# Fitting a helical minibinder to a heme oxygenase from Hoeflea

The surface covered by this binder was a largely helical face of a heme oxygenase from Hoeflea. It was rich in aromatic side chains, with small residues between them, and it was bordered by polar groups and the start of the target's chain.

The target had this sequence: MGDFATAGAYAAYVRKTHRFRRCIEAALCDTVDSGWTLDPIAGLAGRDLADLGLSPLPKADVPPWSPSPAARLGAAYVLEGSALGARLLLQRAQAIGLRQDFGARHLAHQSADPRRWRAFLTVLEALPDEMHQAAVAAAGDAFRLAFSIYSETADEFAPTDRSYQL

The starting binder, 83 residues long, had this one: MSEELKEMEKELEEIERELEEAEEGEKPEVSKDFLERIYERLYRLLERLMEAGEKYRYYAPLFFYVAAFLMEVQEALKEAERR

Computed backbone of the complex, before any changes:
């Protein structure tokens, strides 16, 4: 894959990451205290899109999320897990000329604290046994949302499908 | 680490090796048919990771790695079709 194809792949990734995070972070921001502070990146991904001259994707329909603390932790597991690859992706973005303050802002943020994942797992492991099923169910819902967004083809992705062919 | 996770990691490594080998030739053109096969394997792998239920704590990083790889193959297929 060449440099230009890699730039196109990054653009698609950021648009889909922005869509995913925008939906799920909004659904989780107003819920009760779960013992873990969500790390929002939707705004940073949106600024990265603006740097790249890209339009955001339409917001996806997301069913209401359960307000339980266990469900919040289950969803947060997917969000924190999505951050683990950010250091590699940041390096790839930098290789095509993007920077921590231009186009790759959300990746720099996600990779800033390498201890965050282990700290989160400690909180998740402290969850009482009777609450694990709710956490697993919410994680499943988050994975299904991510699968639908990230596996989506370009035709659903581009409302003005033929106008960008150059 | 579960036996299922090990199988999925092996499949991913095989996919990466096959793609690397296809790109190392003197003409590093990758056929559309080859890319479509790689796409299907990544799509199935992502689907398996989504369905992995109670093993999510070990699968989340792998899921998003595979999702990023699928994005790269999707873009390569779009380039191949725009010819």
């Amino acid at each position: 894959m060449g440099d230009f194809a890699t730039a196109g792949a990054y653009a698609a990734y950021v648009r889909k990451t922005h869509r995913f995070r925008r939906c799920i972070e909004a659904a989780l921001c107003d819920t009760v205290d779960s013992g873990w502070t969500l790390d929002p990146i939707a705004g940073l991904a949106g600024r990265d899109l603006a740097d790249l001259g890209l339009s955001p994707l339409p917001k996806a329909d997301v069913p209401p999320w359960s307000p339980s603390p266990a469900a919040r932790l289950g969803a947060a597991y997917v969000l924190e897990g999505s951050a683990l690859g950010a250091r590699l992706l940041l390096q790839r973005a930098q290789a095509i000329g993007l920077r921590q303050d231009f186009g790759a802002r959300h990746l720099a943020h996600q990779s800033a604290d390498p201890r965050r994942w282990r700290a989160f797992l400690t909180v998740l492991e402290a969850l009482p046994d009777e609450m694990h099923q709710a956490a697993v169910a919410a994680a499943g819902d988050a994975f299904r949302l991510a699968f639908s967004i990230y596996s989506e083809t370009a035709d659903e992705f581009a409302p003005t499908d033929r106008s960008y062919q150059l | 680490m579960s036996e299922e996770l090990k199988e999925m990691e092996k499949e991913l490594e095989e996919i990466e090796r096959e793609l690397e080998e296809a790109e190392e030739g003197e003409k590093p053109e990758v056929s559309k048919d080859f890319l479509e096969r790689i796409y299907e394997r990544l799509y199935r792998l992502l689907e398996r990771l989504m369905e992995a239920g109670e093993k999510y704590r070990y699968y989340a990083p792998l899921f998003f790695y595979v999702a990023a790889f699928l994005m790269e193959v999707q873009e390569a297929l779009k380039e191949a079709e725009r010819r």

Every structure and binding effect we will discuss was predicted by computer, and none was measured at the bench.

The binder lay against the target mainly through its second and third helices. A script chose the mutations, and each mutant was compared with the incumbent, the best design up to that point. Mutated residues always belong to the binder.

## Ala60Arg and Phe63Trp

We began with two residues in the third helix. Ala60 nestled against the target's Tyr77, Gly81 and Phe143, with a backbone hydrogen bond to Tyr77. Phe63 lay on target Phe143, Ala146 and Phe147.

Predicted binding was weaker, and the starting design stayed. The mutant could not be placed reliably on the target. Both side chains had grown, so crowding was plausible, but neither could be blamed alone.

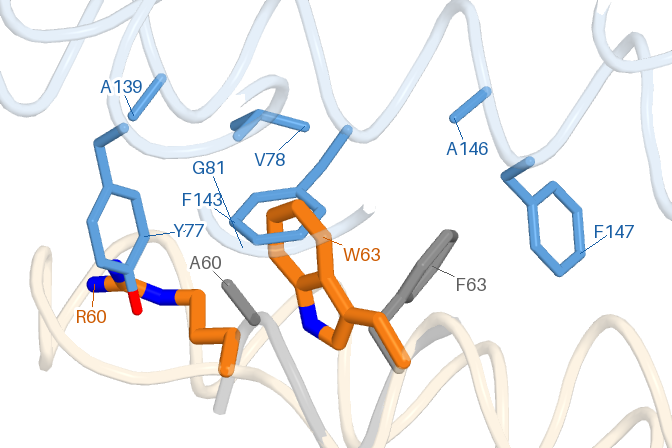
Ala60Arg and Phe63Trp laid onto the earlier design's pose near target Tyr77, Phe143 and Phe147, with old side chains gray, new ones orange and target residues blue. Only one of the repeated predictions is pictured each time, with dashes for its possible hydrogen bonds; the description keeps to bonds found in a majority of the models.

## Ala60Trp and Glu72Phe

Here tryptophan replaced the same alanine beside target Tyr77. Phenylalanine replaced Glu72, which had touched the target's Met1 and Ala9 and formed a salt bridge with its Arg92.

This mutant scored below the incumbent in the prediction and was dropped. Its position on the target was uncertain. The bulky indole may have lacked room, or the lost charge may have mattered.

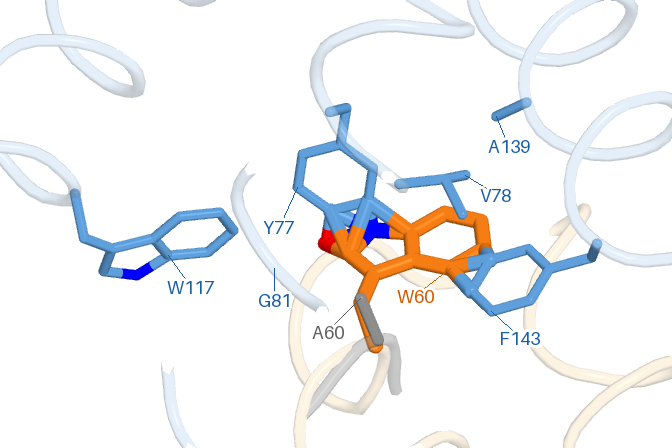
Ala60Trp beside target Tyr77, Gly81 and Phe143.

## Glu54Thr

Glu54, in the second helix, only grazed the target's Val136.

With threonine there, predicted binding was much stronger, and this mutant became the incumbent. Thr54 settled against Val136, and binder Pro61 reached target Gly81, although hydrogen bonds to target Tyr77 from Tyr58 and to target Ser151 from Gln74 disappeared. A short side chain bearing a methyl group probably suited a valine neighbour better than a carboxylate, which prefers water.

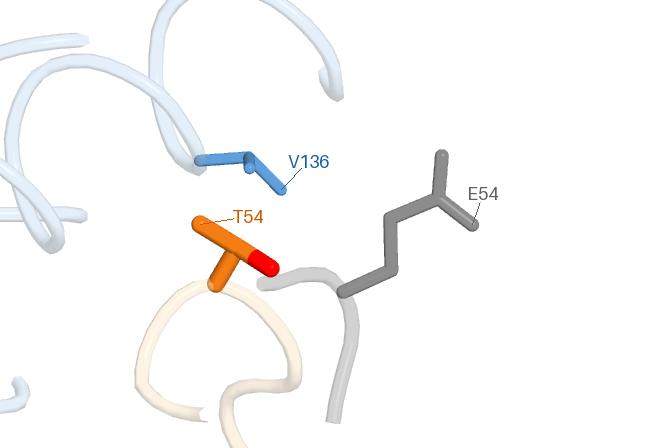
Glu54Thr next to target Val136.

## Tyr43Trp and Leu70Glu

These mutations came from different helices but shared a neighbour. Tyr43 rested on target Phe147 and Ser151, and Leu70 also touched Ser151.

The predicted effect was strongly negative, so the incumbent stood. No dependable arrangement of the complex emerged. A larger ring may have fitted poorly, or a charge may have been unwelcome where leucine had packed.

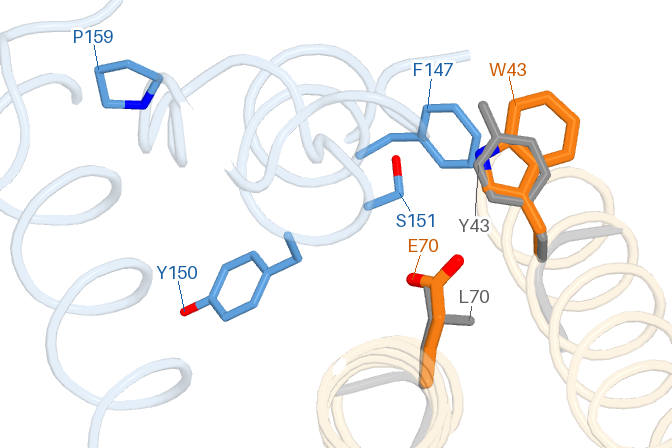
Tyr43Trp and Leu70Glu near target Phe147 and Ser151.

## Glu47Pro and Phe64Trp

Glu47 leaned on the target's Phe147. Phe64 sat in a pocket formed by target Phe20, Val78, Ser82, Ala146 and Tyr150.

Together the mutations were predicted to be harmless, with no clear gain, and neither was kept. Pro47 still touched Phe147. Trp64 retained the pocket contacts, added target Gly81 and hydrogen-bonded to the backbone of Val78. The pocket apparently accepted a larger aromatic ring, though any benefit could have been masked by the proline, which tends to strain a helix.

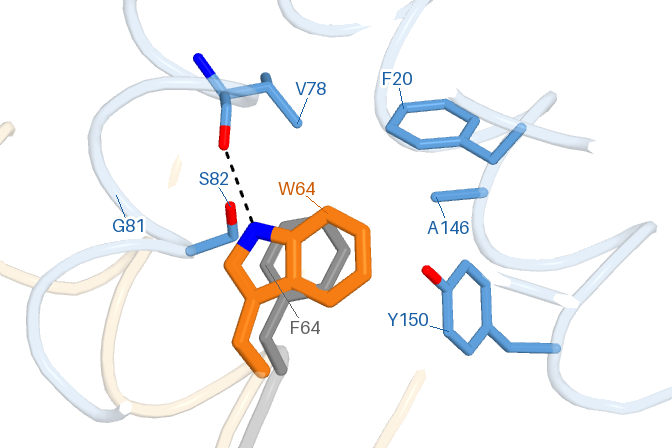
Phe64Trp among target Phe20, Val78, Ser82 and Tyr150.

## Val73Lys

Val73, in the third helix, had no lasting contact with the target.

The lysine mutant scored far below the incumbent in the prediction and was discarded. It had no trustworthy bound structure, and the contacts offered no explanation. Perhaps the valine helped hold the binder's own helices together.

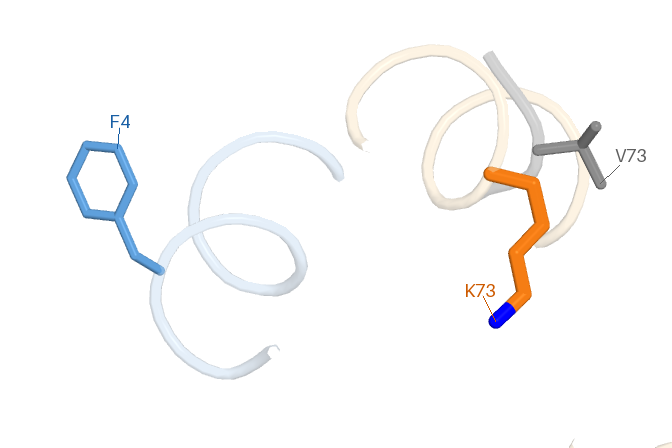
Val73Lys with target Phe4.

## Phe64Leu

This mutation put leucine in place of the ring that sat between target Phe20, Val78 and Tyr150.

Predicted binding became much weaker, and Phe64 stayed. The model no longer settled on a convincing complex. Leucine is hydrophobic too, but it is smaller and lacks a flat face. Set beside the tryptophan mutant, this suggested that the pocket needed the size and shape of an aromatic ring.

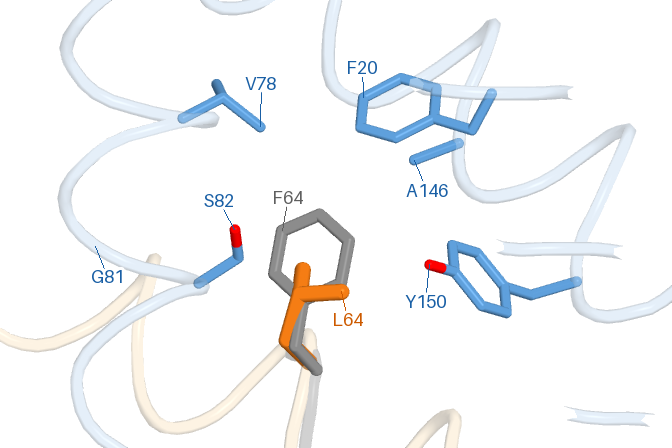
Phe64Leu among target Phe20, Val78 and Tyr150.

## Leu46Tyr

Leu46 was among the second-helix residues gathered around the target's Phe147.

Tyrosine was predicted to be very harmful here and was rejected. With the mutant's placement in doubt, its contacts could not be read. A longer, rigid side chain with a hydroxyl tip may not have fitted the space that leucine filled.

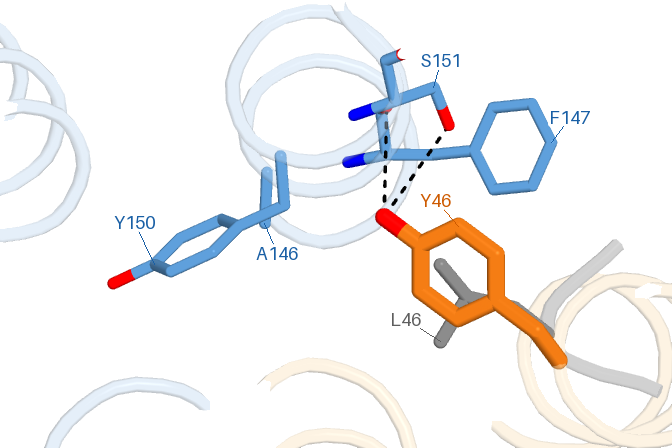
Leu46Tyr near target Phe147, Tyr150 and Ser151.

## Asp33Tyr

Asp33, in the second helix, did not consistently touch the target.

The predicted effect of tyrosine was positive, and the mutation was carried forward. Tyr33 made no regular contact either, while the binder's Gln74 gained a hydrogen bond to the backbone of target Glu152. The contacts did not really explain the gain, which may have been indirect.

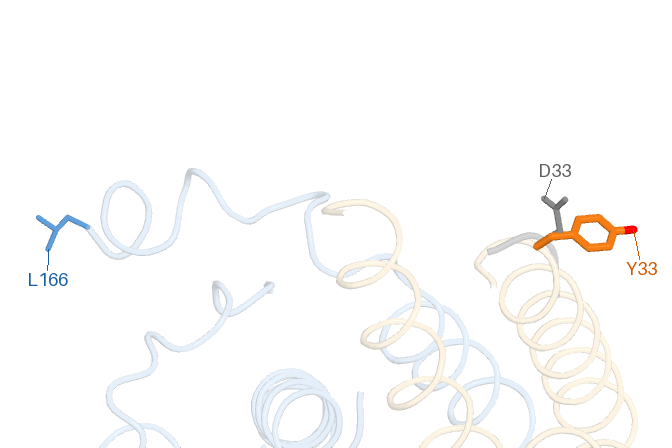
Asp33Tyr with target Leu166.

## Tyr43His and Phe64Asn

This mutant replaced two aromatic residues: Tyr43, on target Phe147 and Ser151, and Phe64, in the pocket by target Phe20 and Tyr150.

It scored far below the incumbent in the prediction and was set aside. The binder shifted on the target, and His43 kept Phe147 but lost Ser151. Asn64 hydrogen-bonded to target Tyr13 and touched Ser82, giving up the rest of the pocket. A new hydrogen bond seemed poor compensation for the lost packing, although the histidine may have contributed to the decline.

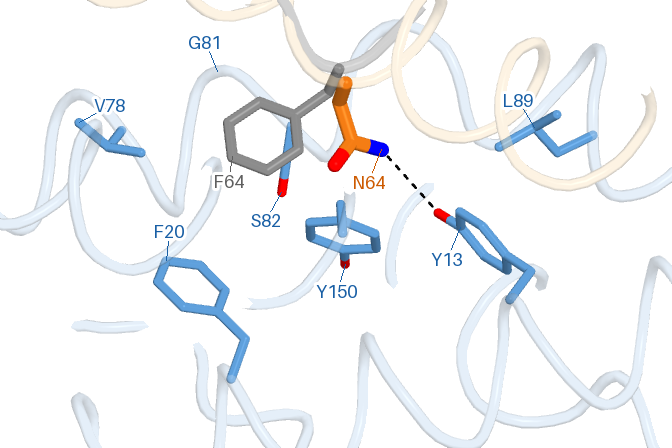
Phe64Asn near target Tyr13, Phe20, Ser82 and Tyr150.

## Pro61Gln

By now Pro61, near the start of the third helix, touched the target's Gly81, Leu84 and Trp117.

Glutamine gave weaker predicted binding, so proline was retained. Of those partners, Gln61 kept only Leu84. Proline's compact ring probably fitted the shallow surface over the glycine better than a flexible polar chain did.

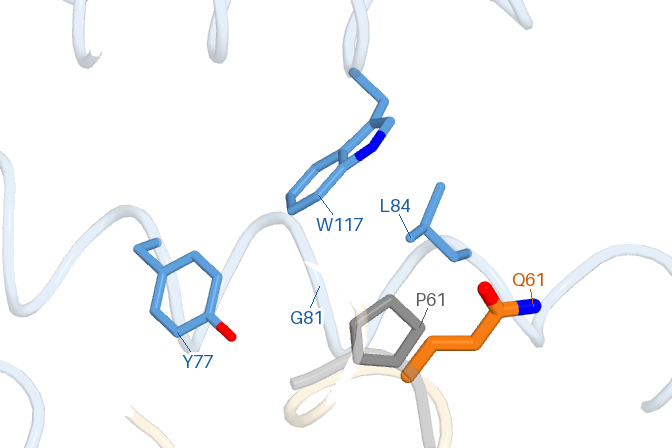
Pro61Gln beside target Gly81, Leu84 and Trp117.

## Ala60Arg

Arginine returned to position 60, this time alone. In the incumbent, Ala60 sat against target Tyr77 and Phe143 and hydrogen-bonded to Tyr77 through its backbone.

The predicted effect was strongly negative, and alanine remained. Arg60 merely brushed Tyr77. Nearby, binder Arg57 lost its own backbone bond to Tyr77, Thr54 left target Val136, and Pro61 left target Trp117. The long side chain seemed to disrupt a close approach, consistent with both earlier mutants that enlarged this position.

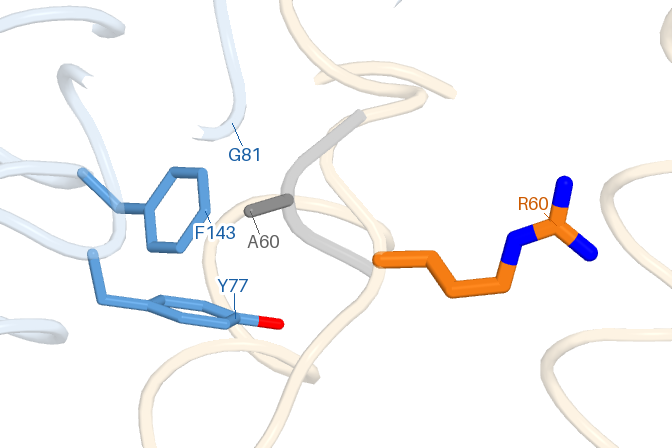
Ala60Arg beside target Tyr77, Gly81 and Phe143.

## Pro61Leu and Phe63Tyr

Leucine replaced the proline that met target Gly81, Leu84 and Trp117. Tyrosine replaced the phenylalanine lying on target Phe143, Ala146 and Phe147.

The pair was predicted to be very harmful and was not kept. Tyr63 preserved its packing and added a hydrogen bond to the backbone of Phe147. Leu61, like glutamine before it, held only Leu84, and binder Gln74 lost its bond to target Lys16. That repetition pointed toward the loss of proline, without clearing the tyrosine.

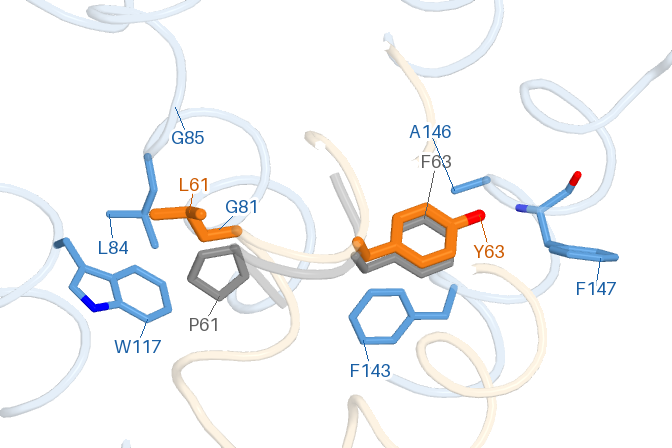
Pro61Leu and Phe63Tyr near target Leu84, Trp117, Phe143 and Phe147.

## Ala68Ile and Met71Ile

Both positions lay midway along the third helix. Ala68 touched target Tyr13 and Leu89, while Met71 touched target Tyr13, Lys16 and Tyr150.

Predicted binding was stronger, making this double mutant the incumbent. Ile68 kept its partners and extended to target Gly2 and Phe4. Ile71 exchanged Tyr150 for target Ala9, and binder Glu72 gained a hydrogen bond to the backbone of Phe4. Extra hydrophobic bulk at 68 may have filled spare room, but the two mutations were never separated.

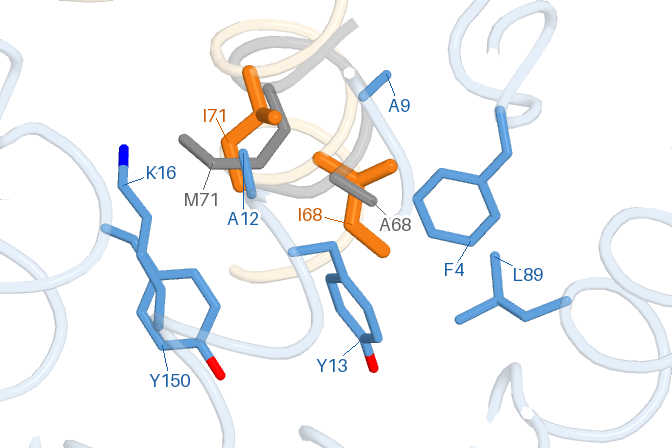
Ala68Ile and Met71Ile near target Phe4, Tyr13, Lys16 and Leu89.

## Gly25Ala and Arg57Pro

Gly25 sat in a loop with no stable target contact. Arg57, at the start of the third helix, formed a salt bridge with target Glu125 and a backbone hydrogen bond to target Tyr77.

The combination was predicted to be helpful, and both mutations joined the incumbent. Ala25 remained out of contact. Pro57 gave up the salt bridge, kept the backbone bond and rested on target Leu121. Its neighbour Tyr58 gained packing against target Leu84 and a hydrogen bond to Trp117. Proline is often comfortable at the start of a helix and may have steadied this end, though alanine could also have helped by stiffening its loop.

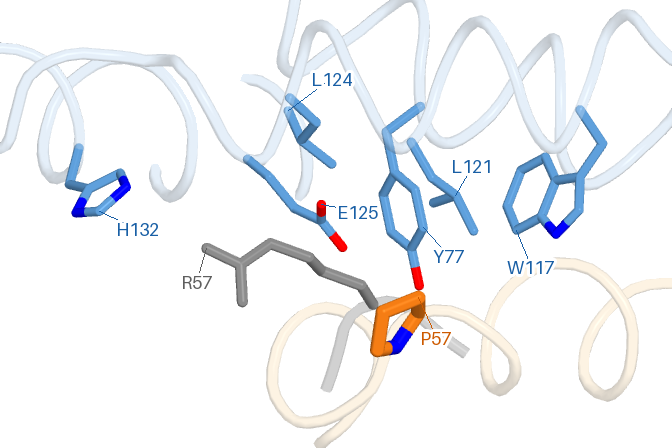
Arg57Pro near target Tyr77, Leu121 and Glu125.

## Glu81Arg

This mutation reversed a charge near the binder's C-terminus, where Glu81 had no persistent target partner.

Predicted binding was essentially unchanged, and the incumbent held. Arg81 found no partner either, so the sign of this charge probably mattered little.

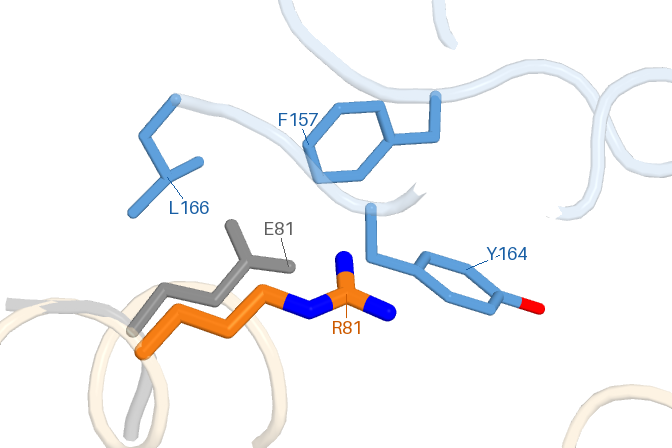
Glu81Arg with target Phe157, Tyr164 and Leu166.

## Ile15Val and Met50Ala

Ile15, in the first helix, made no sustained contact with the target. Met50 stretched across target Phe143, Arg144 and Phe147.

The mutant scored below the incumbent in the prediction and was not adopted. Val15 stayed clear of the target, while Ala50 kept both phenylalanines but lost Arg144. Binder Glu72 traded its bonds to the backbone of target Asp3 and Phe4 for a salt bridge with Arg92. Reduced coverage at position 50 was a likely cost, though the smaller valine might also have loosened the binder's fold.

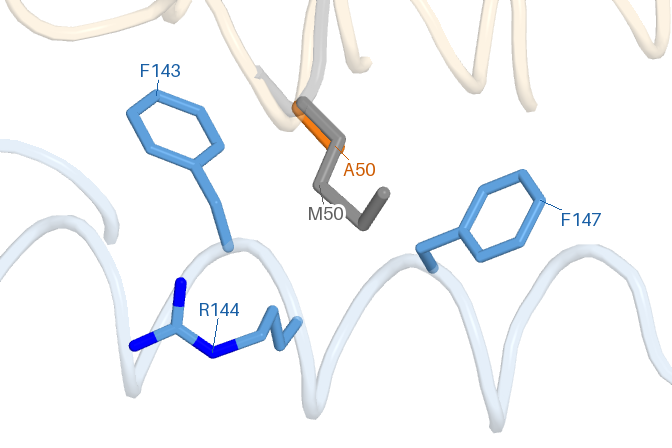
Met50Ala beside target Phe143, Arg144 and Phe147.

## The resulting design

The best design carried Gly25Ala, Asp33Tyr, Glu54Thr, Arg57Pro, Ala68Ile and Met71Ile. Its interface was modelled with confidence, and its predicted binding was much stronger than that of the starting design.

Its sequence was: MSEELKEMEKELEEIERELEEAEEAEKPEVSKYFLERIYERLYRLLERLMEAGTKYPYYAPLFFYVAIFLIEVQEALKEAERR

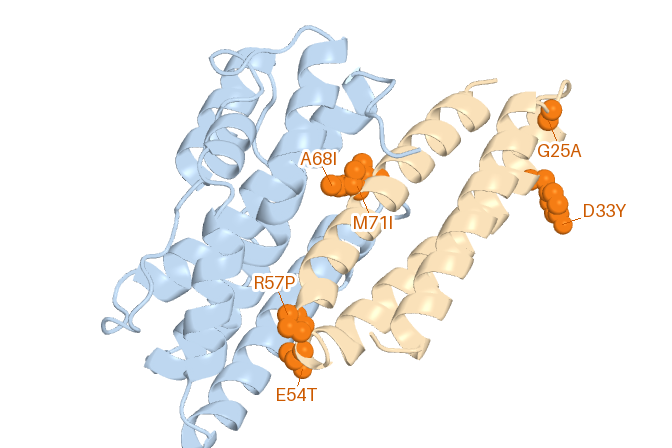
The whole final complex, with the target pale blue, the binder pale orange and side chains that differ from the start shown as orange spheres.

## What this target wanted from a binder

The predictions favored a closely fitted hydrophobic centre. Binder position 64 called for a large aromatic ring in the pocket by target Phe20 and Tyr150. Position 60 suited tiny alanine against target Tyr77 and Phe143, and position 61 suited proline over target Gly81 and Trp117. Binder Tyr43, Leu46, Met50 and Phe63 surrounded target Phe147, and no mutant that altered them improved predicted binding.

Around that centre, the predictions favored threonine at 54 against target Val136. They also favored proline at 57 and isoleucines at 68 and 71, though these arrived in paired mutations. Polar contacts completed the modelled interface: the binder's backbone bonded to target Tyr77, Gln74 to target Lys16, and Glu72 to the backbone at the target's N-terminus, despite the like charge of nearby Asp3.

The changes to avoid, by these predictions, were bulk at 60, a smaller or polar residue at 64, replacement of Pro61, tyrosine at 46 and lysine at 73. Across the series, a side chain's fit appeared to matter more than the chance to add a hydrogen bond or keep a salt bridge.